The target is holo-ACP synthase from Streptomycetaceae, the enzyme that attaches a phosphopantetheine arm to acyl carrier protein. Its site is made of helices and a loop, with hydrophobic side chains set among charged, mostly basic ones.

Target sequence: MTSTAAMPKRRWNTLPTPHGEAAEMGPAHVGVDLVPLARARALVEPERAPVLRKMLTTAEYEQCTVTGRPDCEGVAGRLAAKEAVFKALRTSGRTLCWHEIEILTDAGGRPQVRLHGWTARHAATQGIAHIDVSITHDDPCAIAVALCTSEAPRLSGAASP

Starting minibinder, 63 residues: LEVEATEAEYLENEDEFQAIGIAAARERFPEVEDLGDSVIHFEPVKIDGIDKIEISLYNLNKL

A model of the two together, with the target as the first chain:
């Protein structure tokens, strides 16, 4: 089943209903996670590369690599971000599929979230329109906060400036 | 850990494969109560002409 077959209906967090005037944001969910830098230091060791490559996509790995080696702070930040996004997605009965939540830094240096696979389909089923993430690190840990916001009710063919 | 299946079969049955991976991780790391720090990775592979799903298991607290 593809991710956009139907728009989920909001019922928890009602604001004035947008009927062609302004889009009402659906429910918002927050996730937060802390990752000890010590964990990232262990993962960036060369003998752990097979584990790290199962957690980071090739693109993420490349973005974390400094002088041929993964950077501890970059790794810790992405792990924290993936965990924060996973928590904000409010799944049940699933563990984090690390490759399905991809954190890539854009040209401006800001993290961008891309979802893949089952996780992407789950987010679409939940009506999630946007995922924001913020990452910071300061010894001894990295922290990430994720905000998942739902799509407003259907506005197809009627969007007004 | 390997399970004979095509990539299409995996994609059609992801919840079942997730359950298999979780059960395997609990068996391999029995003293770990929370699997939140576990890595369970699924990769379609072909071994000797047979389609399989390779399931890799790690626990980040036991590296």
């Amino acid at each position: 089943m593809t991710s956009t077959a139907a728009m989920p209906k909001r019922r928890w967090n009602t604001l004035p209903t947008p009927h062609g005037e302004a889009a009402e944001m659906g429910p918002a969910h927050v996730g937060v996670d802390l990752v000890p830098l010590a964990r990232a230091r262990a993962l960036v060791e060369p003998e752990r590369a097979p584990v790290l490559r199962k957690m980071l996509t090739t693109a993420e790995y490349e973005q974390c690599t400094v002088t041929g080696r993964p950077d501890c702070e970059g790794v810790a930040g992405r792990l924290a971000a993936k965990e924060a996004v996973f928590k904000a997605l409010r799944t049940s009965g699933r563990t984090l599929c690390w490759h399905e939540i991809e954190i890539l830094t854009d040209a401006g240096g800001r993290p961008q979230v891309r979802l893949h696979g089952w996780t992407a389909r789950h987010a679409a089923t939940q009506g999630i329109a946007h995922i924001d993430v913020s990452i910071t690190h300061d010894d001894p840990c990295a922290i990430a906060v994720a905000l998942c916001t739902s799509e407003a009710p259907r506005l197809s063919g009627a969007a007004s400036p | 850990l390997e399970v004979e299946a095509t990539e299409a079969e995996y994609l059609e049955n992801e919840d079942e494969f997730q359950a298999i991976g979780i059960a395997a991780a609990r068996e391999r790391f029995p003293e770990v109560e929370d699997l939140g720090d576990s890595v369970i990775h699924f990769e379609p592979v072909k071994i000797d002409g047979i389609d399989k799903i390779e399931i890799s298991l790690y626990n980040l607290n036991k590296l």

At the start, binder Val39, Tyr58, Leu60 and Leu63 cover a patch that includes target Leu43, Val51, Met55 and Trp98. Binder Glu14, Asp15 and Asp37 form salt bridges with target Arg121, Arg94 and Arg39, respectively. All structures and binding effects here are computed, and only experiments could confirm them.

## D15W and G36R

What happens when the starting design takes D15W in its first helix and G36R in a loop?

Result: Computed binding goes down. Binder Asp15 can no longer pair with target Arg94, and Gly36, which only grazes target Glu83 and Trp98, becomes large and cationic. The variant cannot be placed reliably, and neither change can be blamed alone.

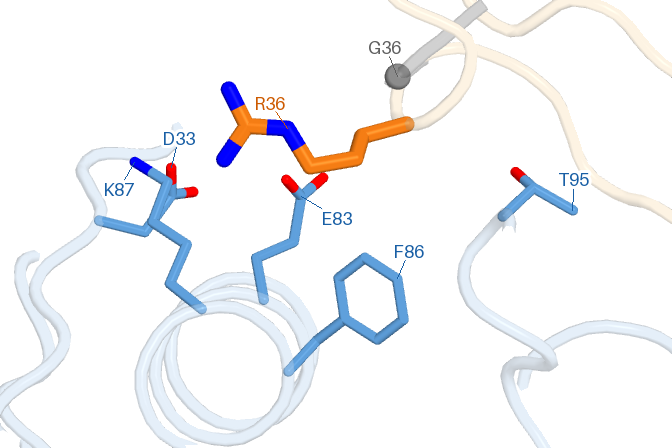
G36R, old residue in gray and new in orange, with target Asp33, Glu83, Phe86, Lys87 and Thr95 in blue. These views use one predicted model apiece and draw its polar contacts as dashes; the text counts only contacts that most of the models share.

## Y58R

How does Y58R, in the binder's third strand, affect the starting design?

Result: The variant ranks far worse. Binder Tyr58 lies against target Val51 and Lys54. Arginine would bring positive charge near that lysine, but with no dependable pose, repulsion is only a guess.

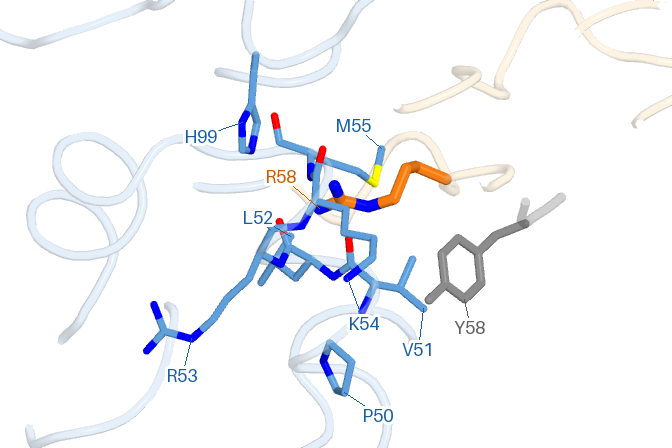
Y58R overlaid on the earlier pose, with target residues including Val51 and Lys54.

## Y58H

What about a smaller ring, through Y58H?

Result: It comes out far behind the start in the prediction. Histidine may cover target Val51 and Lys54 less well than tyrosine in this setting, though its placement is uncertain.

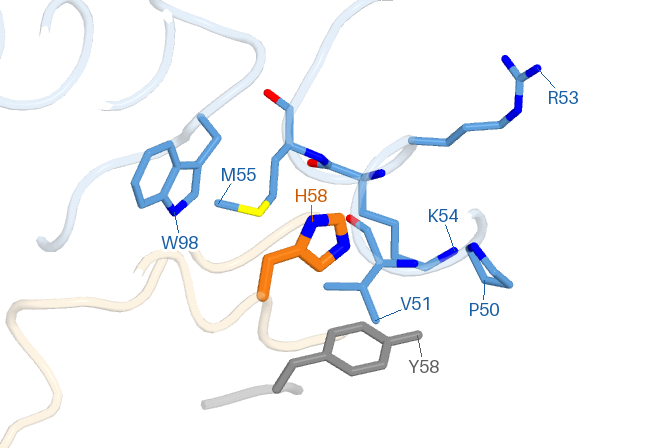
Y58H overlaid on the earlier pose, near target Val51, Lys54 and Met55.

## Y58E

And what does an acidic side chain, Y58E, do there?

Result: The predicted effect is strongly negative. Glutamate could in principle pair with target Lys54, yet no reliable pose emerges. Since both charges fare badly, the lost ring packing may matter more than charge.

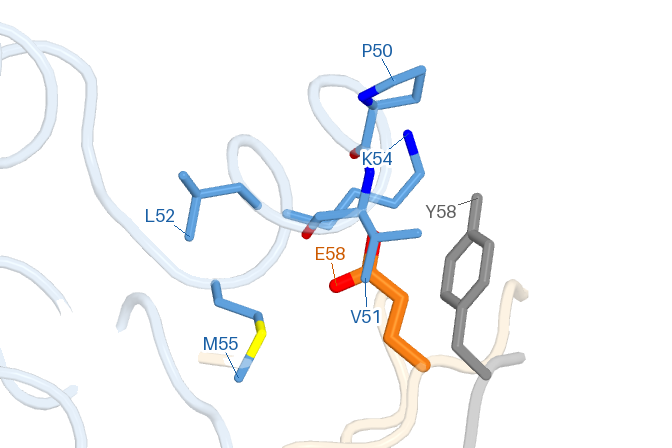
Y58E overlaid on the earlier pose, near target Val51, Lys54 and Met55.

## L11Y and F29E

How does the start respond to L11Y in the first helix together with F29E in a loop?

Result: The variant is predicted to bind far more weakly. Neither original residue keeps steady contact with the target, and the new pose is uncertain, so contacts give no explanation. A disturbed binder fold is one possibility.

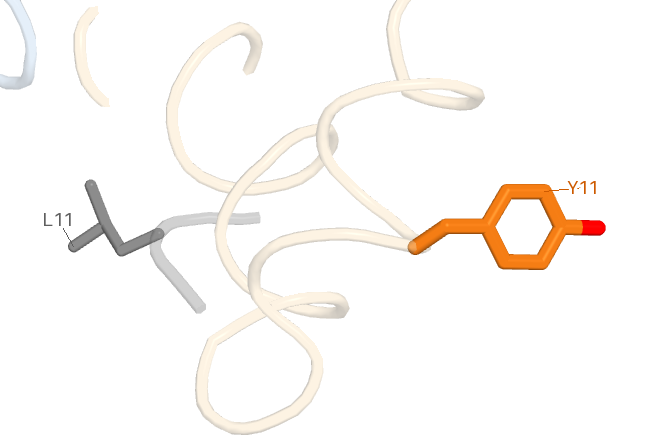
L11Y overlaid on the earlier pose, with no target residue close enough to draw.

## L60M

What follows from the loop change L60M?

Result: It ranks worse, so the start remains the running best. Binder Leu60 nestles among target Arg39, Leu43, Met55 and Trp98. Methionine is also hydrophobic, but its longer, more flexible chain may fit less neatly; there is no trustworthy pose to check.

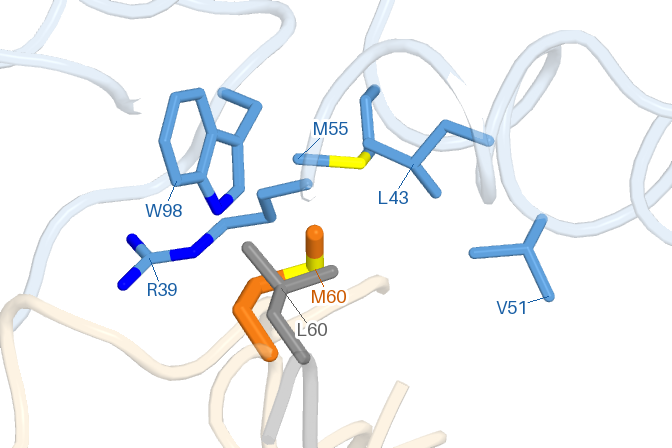
L60M with target Arg39, Leu43, Val51, Met55 and Trp98.

## L57I

Does L57I, in the third strand, make a difference?

Result: Computed binding goes up, and this variant becomes the running best. Neither side chain steadily touches the target, so contacts do not explain the gain. Beta-branched isoleucine generally suits strands and may steady this one.

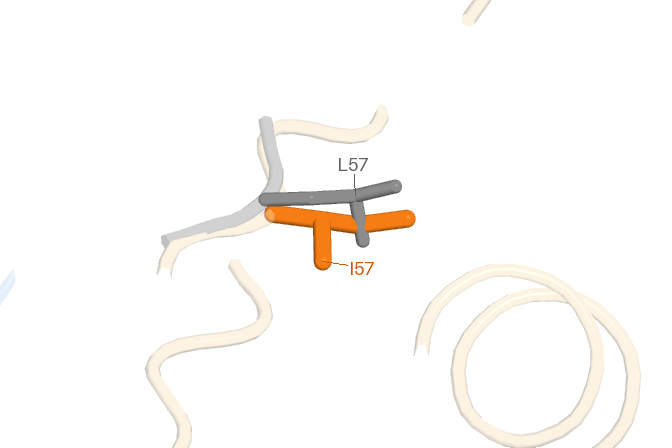
L57I, with no target residue close enough to draw.

## Y58H beside Ile57

With L57I carried forward, how does Y58H fare?

Result: It ranks far worse than the running best and is dropped. The tyrosine's packing against target Val51 and Lys54 again gives way to an uncertain pose, so binder Ile57 alone does not accommodate histidine.

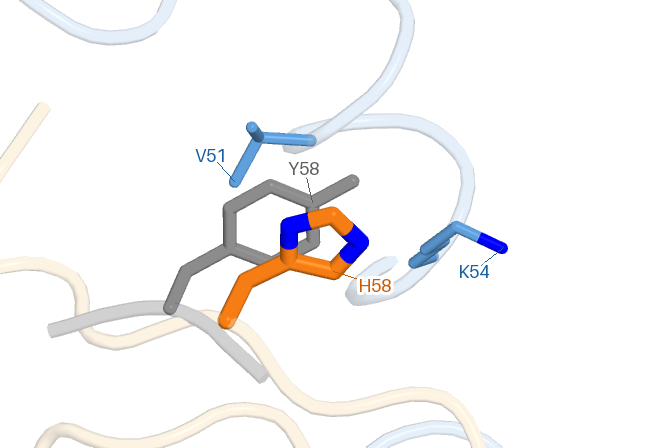
Y58H with target Val51 and Lys54.

## G36L

What does the loop change G36L do to the running best?

Result: The variant is predicted to bind more tightly and is carried forward. Where binder Gly36 only brushes target Glu83 and Trp98, leucine rests against target Phe86 and Leu96, probably burying hydrophobic surface that glycine cannot reach.

Elsewhere, binder Ile22 gains contact with target Arg94, binder Leu63 reaches target Ala42, and binder Asp37 no longer sits near the like-charged target Glu83. Target Thr95 loses its hydrogen bond with binder Gln18 and its packing with binder Leu35.

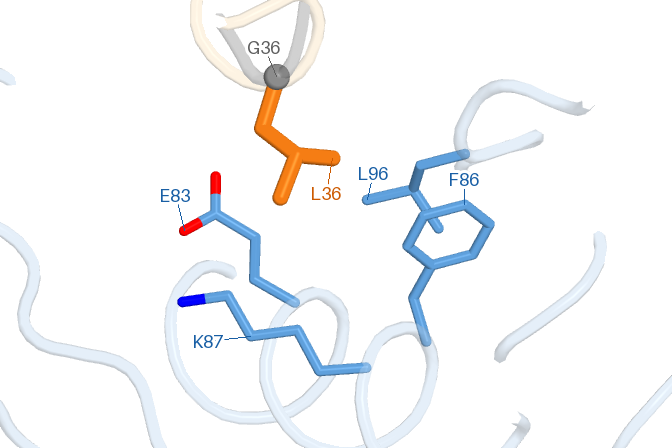
G36L with target Glu83, Phe86, Lys87 and Leu96.

## I22Q

How does the first helix take the polar change I22Q?

Result: Computed binding stays about level, and the change is not kept. Binder Ile22 leans on target Arg94 and Thr95; glutamine keeps the Thr95 contact and hydrogen-bonds to the backbone of target Gly93. Gains and losses may cancel: binder Ser38 adds a backbone hydrogen bond to target Trp98, for example, while binder Leu36 loses target Leu96.

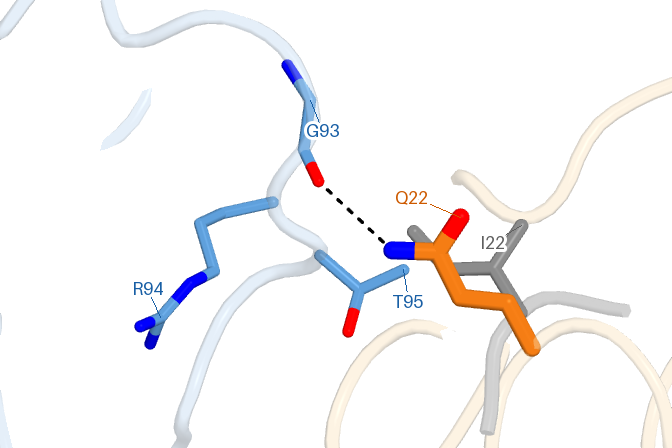
I22Q with target Gly93, Arg94 and Thr95.

## V39M

What is the effect of V39M in the second strand?

Result: Computed binding goes down sharply, and valine stays. Binder Val39 sits against target Met55 and Trp98, whereas the variant has no reliable placement. The space may be too tight for a longer side chain.

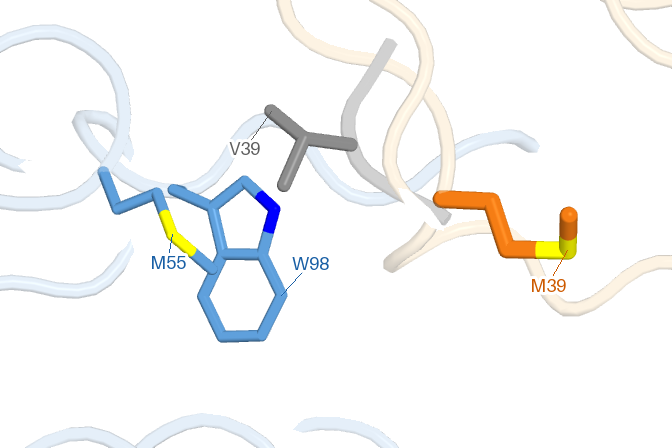
V39M with target Met55 and Trp98.

## L63W

What if L63W enlarges the binder's last residue?

Result: The variant comes out behind in the prediction and is set aside. Tryptophan still meets target Leu43 and Arg48 and adds Val51, but loses Ala42 and a backbone hydrogen bond to Arg48. Binder Tyr58 also loses its hydrogen bond to target Lys54, and binder Glu14 its contact with target Trp118, suggesting that the bulky ring shifts the binder.

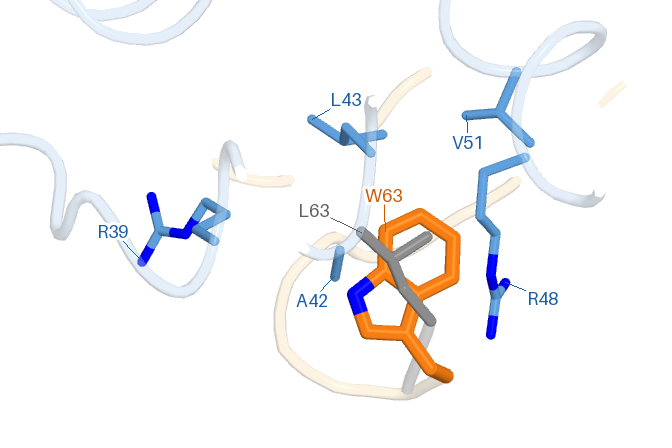
L63W with target Arg39, Ala42, Leu43, Arg48 and Val51.

## E33T

Does removing a loop charge with E33T matter?

Result: The predicted effect is positive, and E33T joins L57I and G36L in the running best. Binder position 33 has no lasting target contact before or after, so any reason, such as a better loop shape, is conjecture.

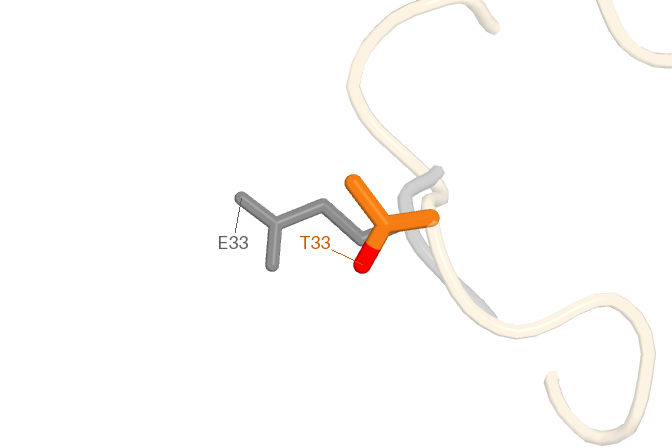
E33T, with no target residue close enough to draw.

## S38L and Y58H

What happens when S38L in the second strand accompanies Y58H in the third?

Result: The pair comes out ahead in the prediction, and both are kept. Binder Leu38, like serine before it, only skims target Trp98. Binder His58 retains the tyrosine's packing with target Val51 and its hydrogen bond to Lys54, but not its packing with that lysine, which gains a hydrogen bond from binder Ser56.

Histidine's effect appears to depend on its setting. Neither change is tested alone in this background, and G36L and E33T have both arrived since the last Y58H variant, so the reversal cannot be assigned to S38L.

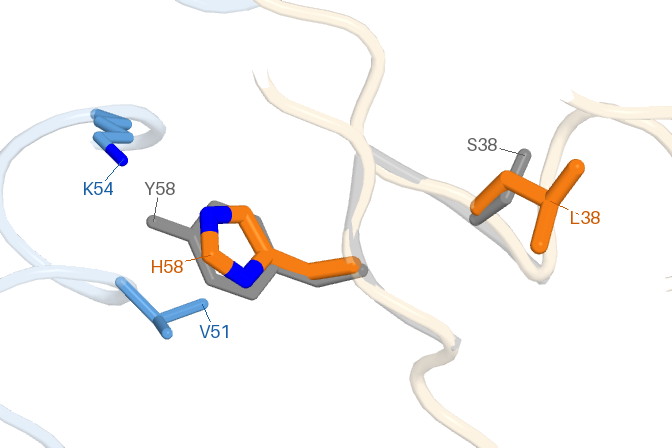
Y58H and S38L with target Val51 and Lys54.

## E12A

How does E12A, in the first helix, compare with the running best?

Result: It ranks about the same and is not adopted. Neither glutamate nor alanine steadily contacts the target here, and both suit a helix, which may explain the indifference.

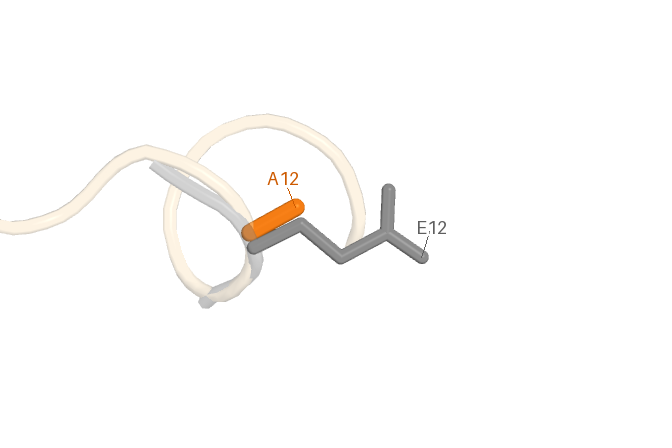
E12A, with no target residue close enough to draw.

## L60F

What does the aromatic loop change L60F bring?

Result: The variant is predicted to bind far more weakly, so leucine remains. Phenylalanine keeps the contacts with target Arg39, Leu43 and Met55 and adds Leu79 and Trp98, while binder Ile22 loses target Arg94. These contacts alone do not explain so large a drop. As with methionine, the shape may suit the pocket less well than leucine's.

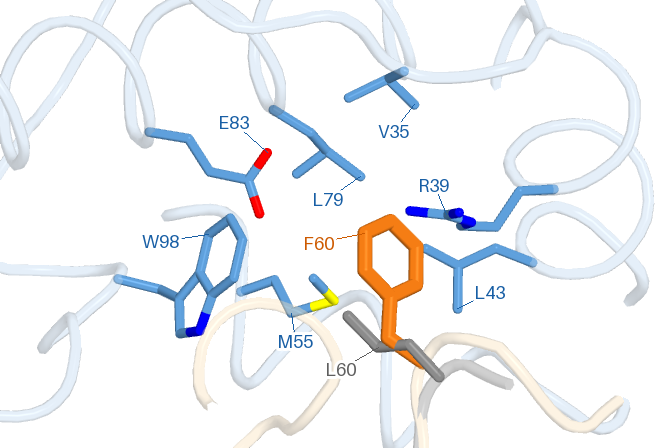
L60F with target residues including Arg39, Leu43, Met55, Leu79 and Trp98.

## I40V

What comes of shortening a second-strand side chain with I40V?

Result: The predicted effect is roughly neutral, and the running best stands. Both side chains touch target Thr95, which also gains a hydrogen bond from binder Gln18 and packing from binder Ile22. Isoleucine's extra carbon seems to contribute little.

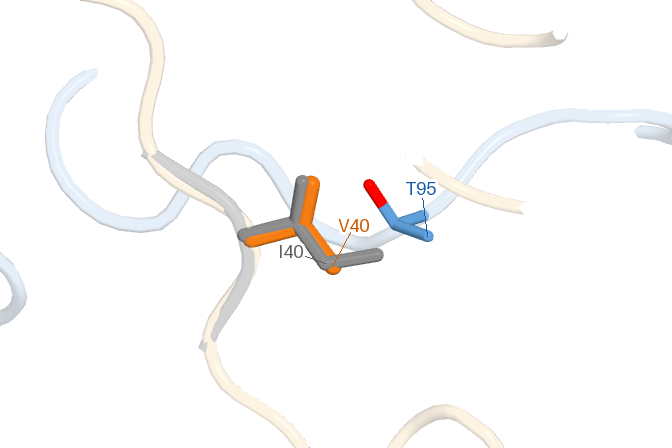
I40V with target Thr95.

## The final design

The overall best carries E33T, G36L, S38L, L57I and Y58H. It ranks far better than the start, and its interface is predicted with confidence.

Final sequence: LEVEATEAEYLENEDEFQAIGIAAARERFPEVTDLLDLVIHFEPVKIDGIDKIEISIHNLNKL

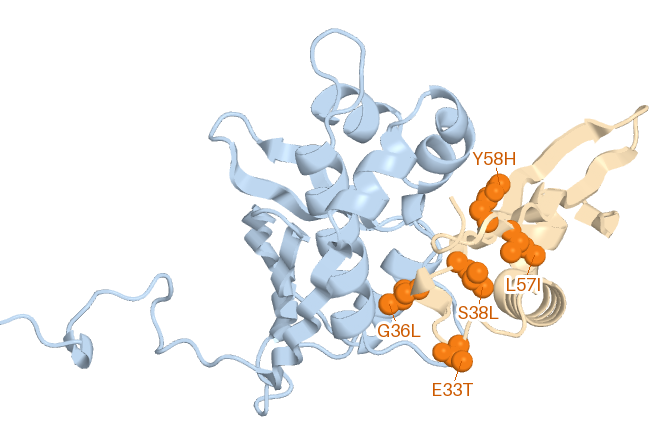
The final complex, with the target pale blue, the binder pale orange and side chains that differ from the start as orange spheres.

## What does this target want from a binder?

The predictions favor closely fitted aliphatic side chains: binder Val39 on target Met55 and Trp98, binder Leu60 on target Arg39, Leu43 and Met55, and binder Leu63 on target Ala42 and Leu43. Binder Leu36 extends this coverage to target Glu83, Phe86, Lys87 and Leu96. At binder position 58, they favor a ring that meets target Val51 and can hydrogen-bond to Lys54: tyrosine, or histidine in the final combination.

Around this core, binder Glu14, Asp15 and Asp37 keep their modelled salt bridges to target arginines, although no variant isolates their value. Binder Ile57 and Thr33 raise computed binding without steady target contact, so positions outside the interface deserve attention too.

The predictions disfavor methionine at binder position 39, methionine or phenylalanine at 60, tryptophan at 63, and arginine or glutamate at 58, as well as the pairs D15W with G36R and L11Y with F29E. In these variants, added hydrophobic bulk helps where glycine leaves target surface uncovered and hurts where valine or leucine already packs against it.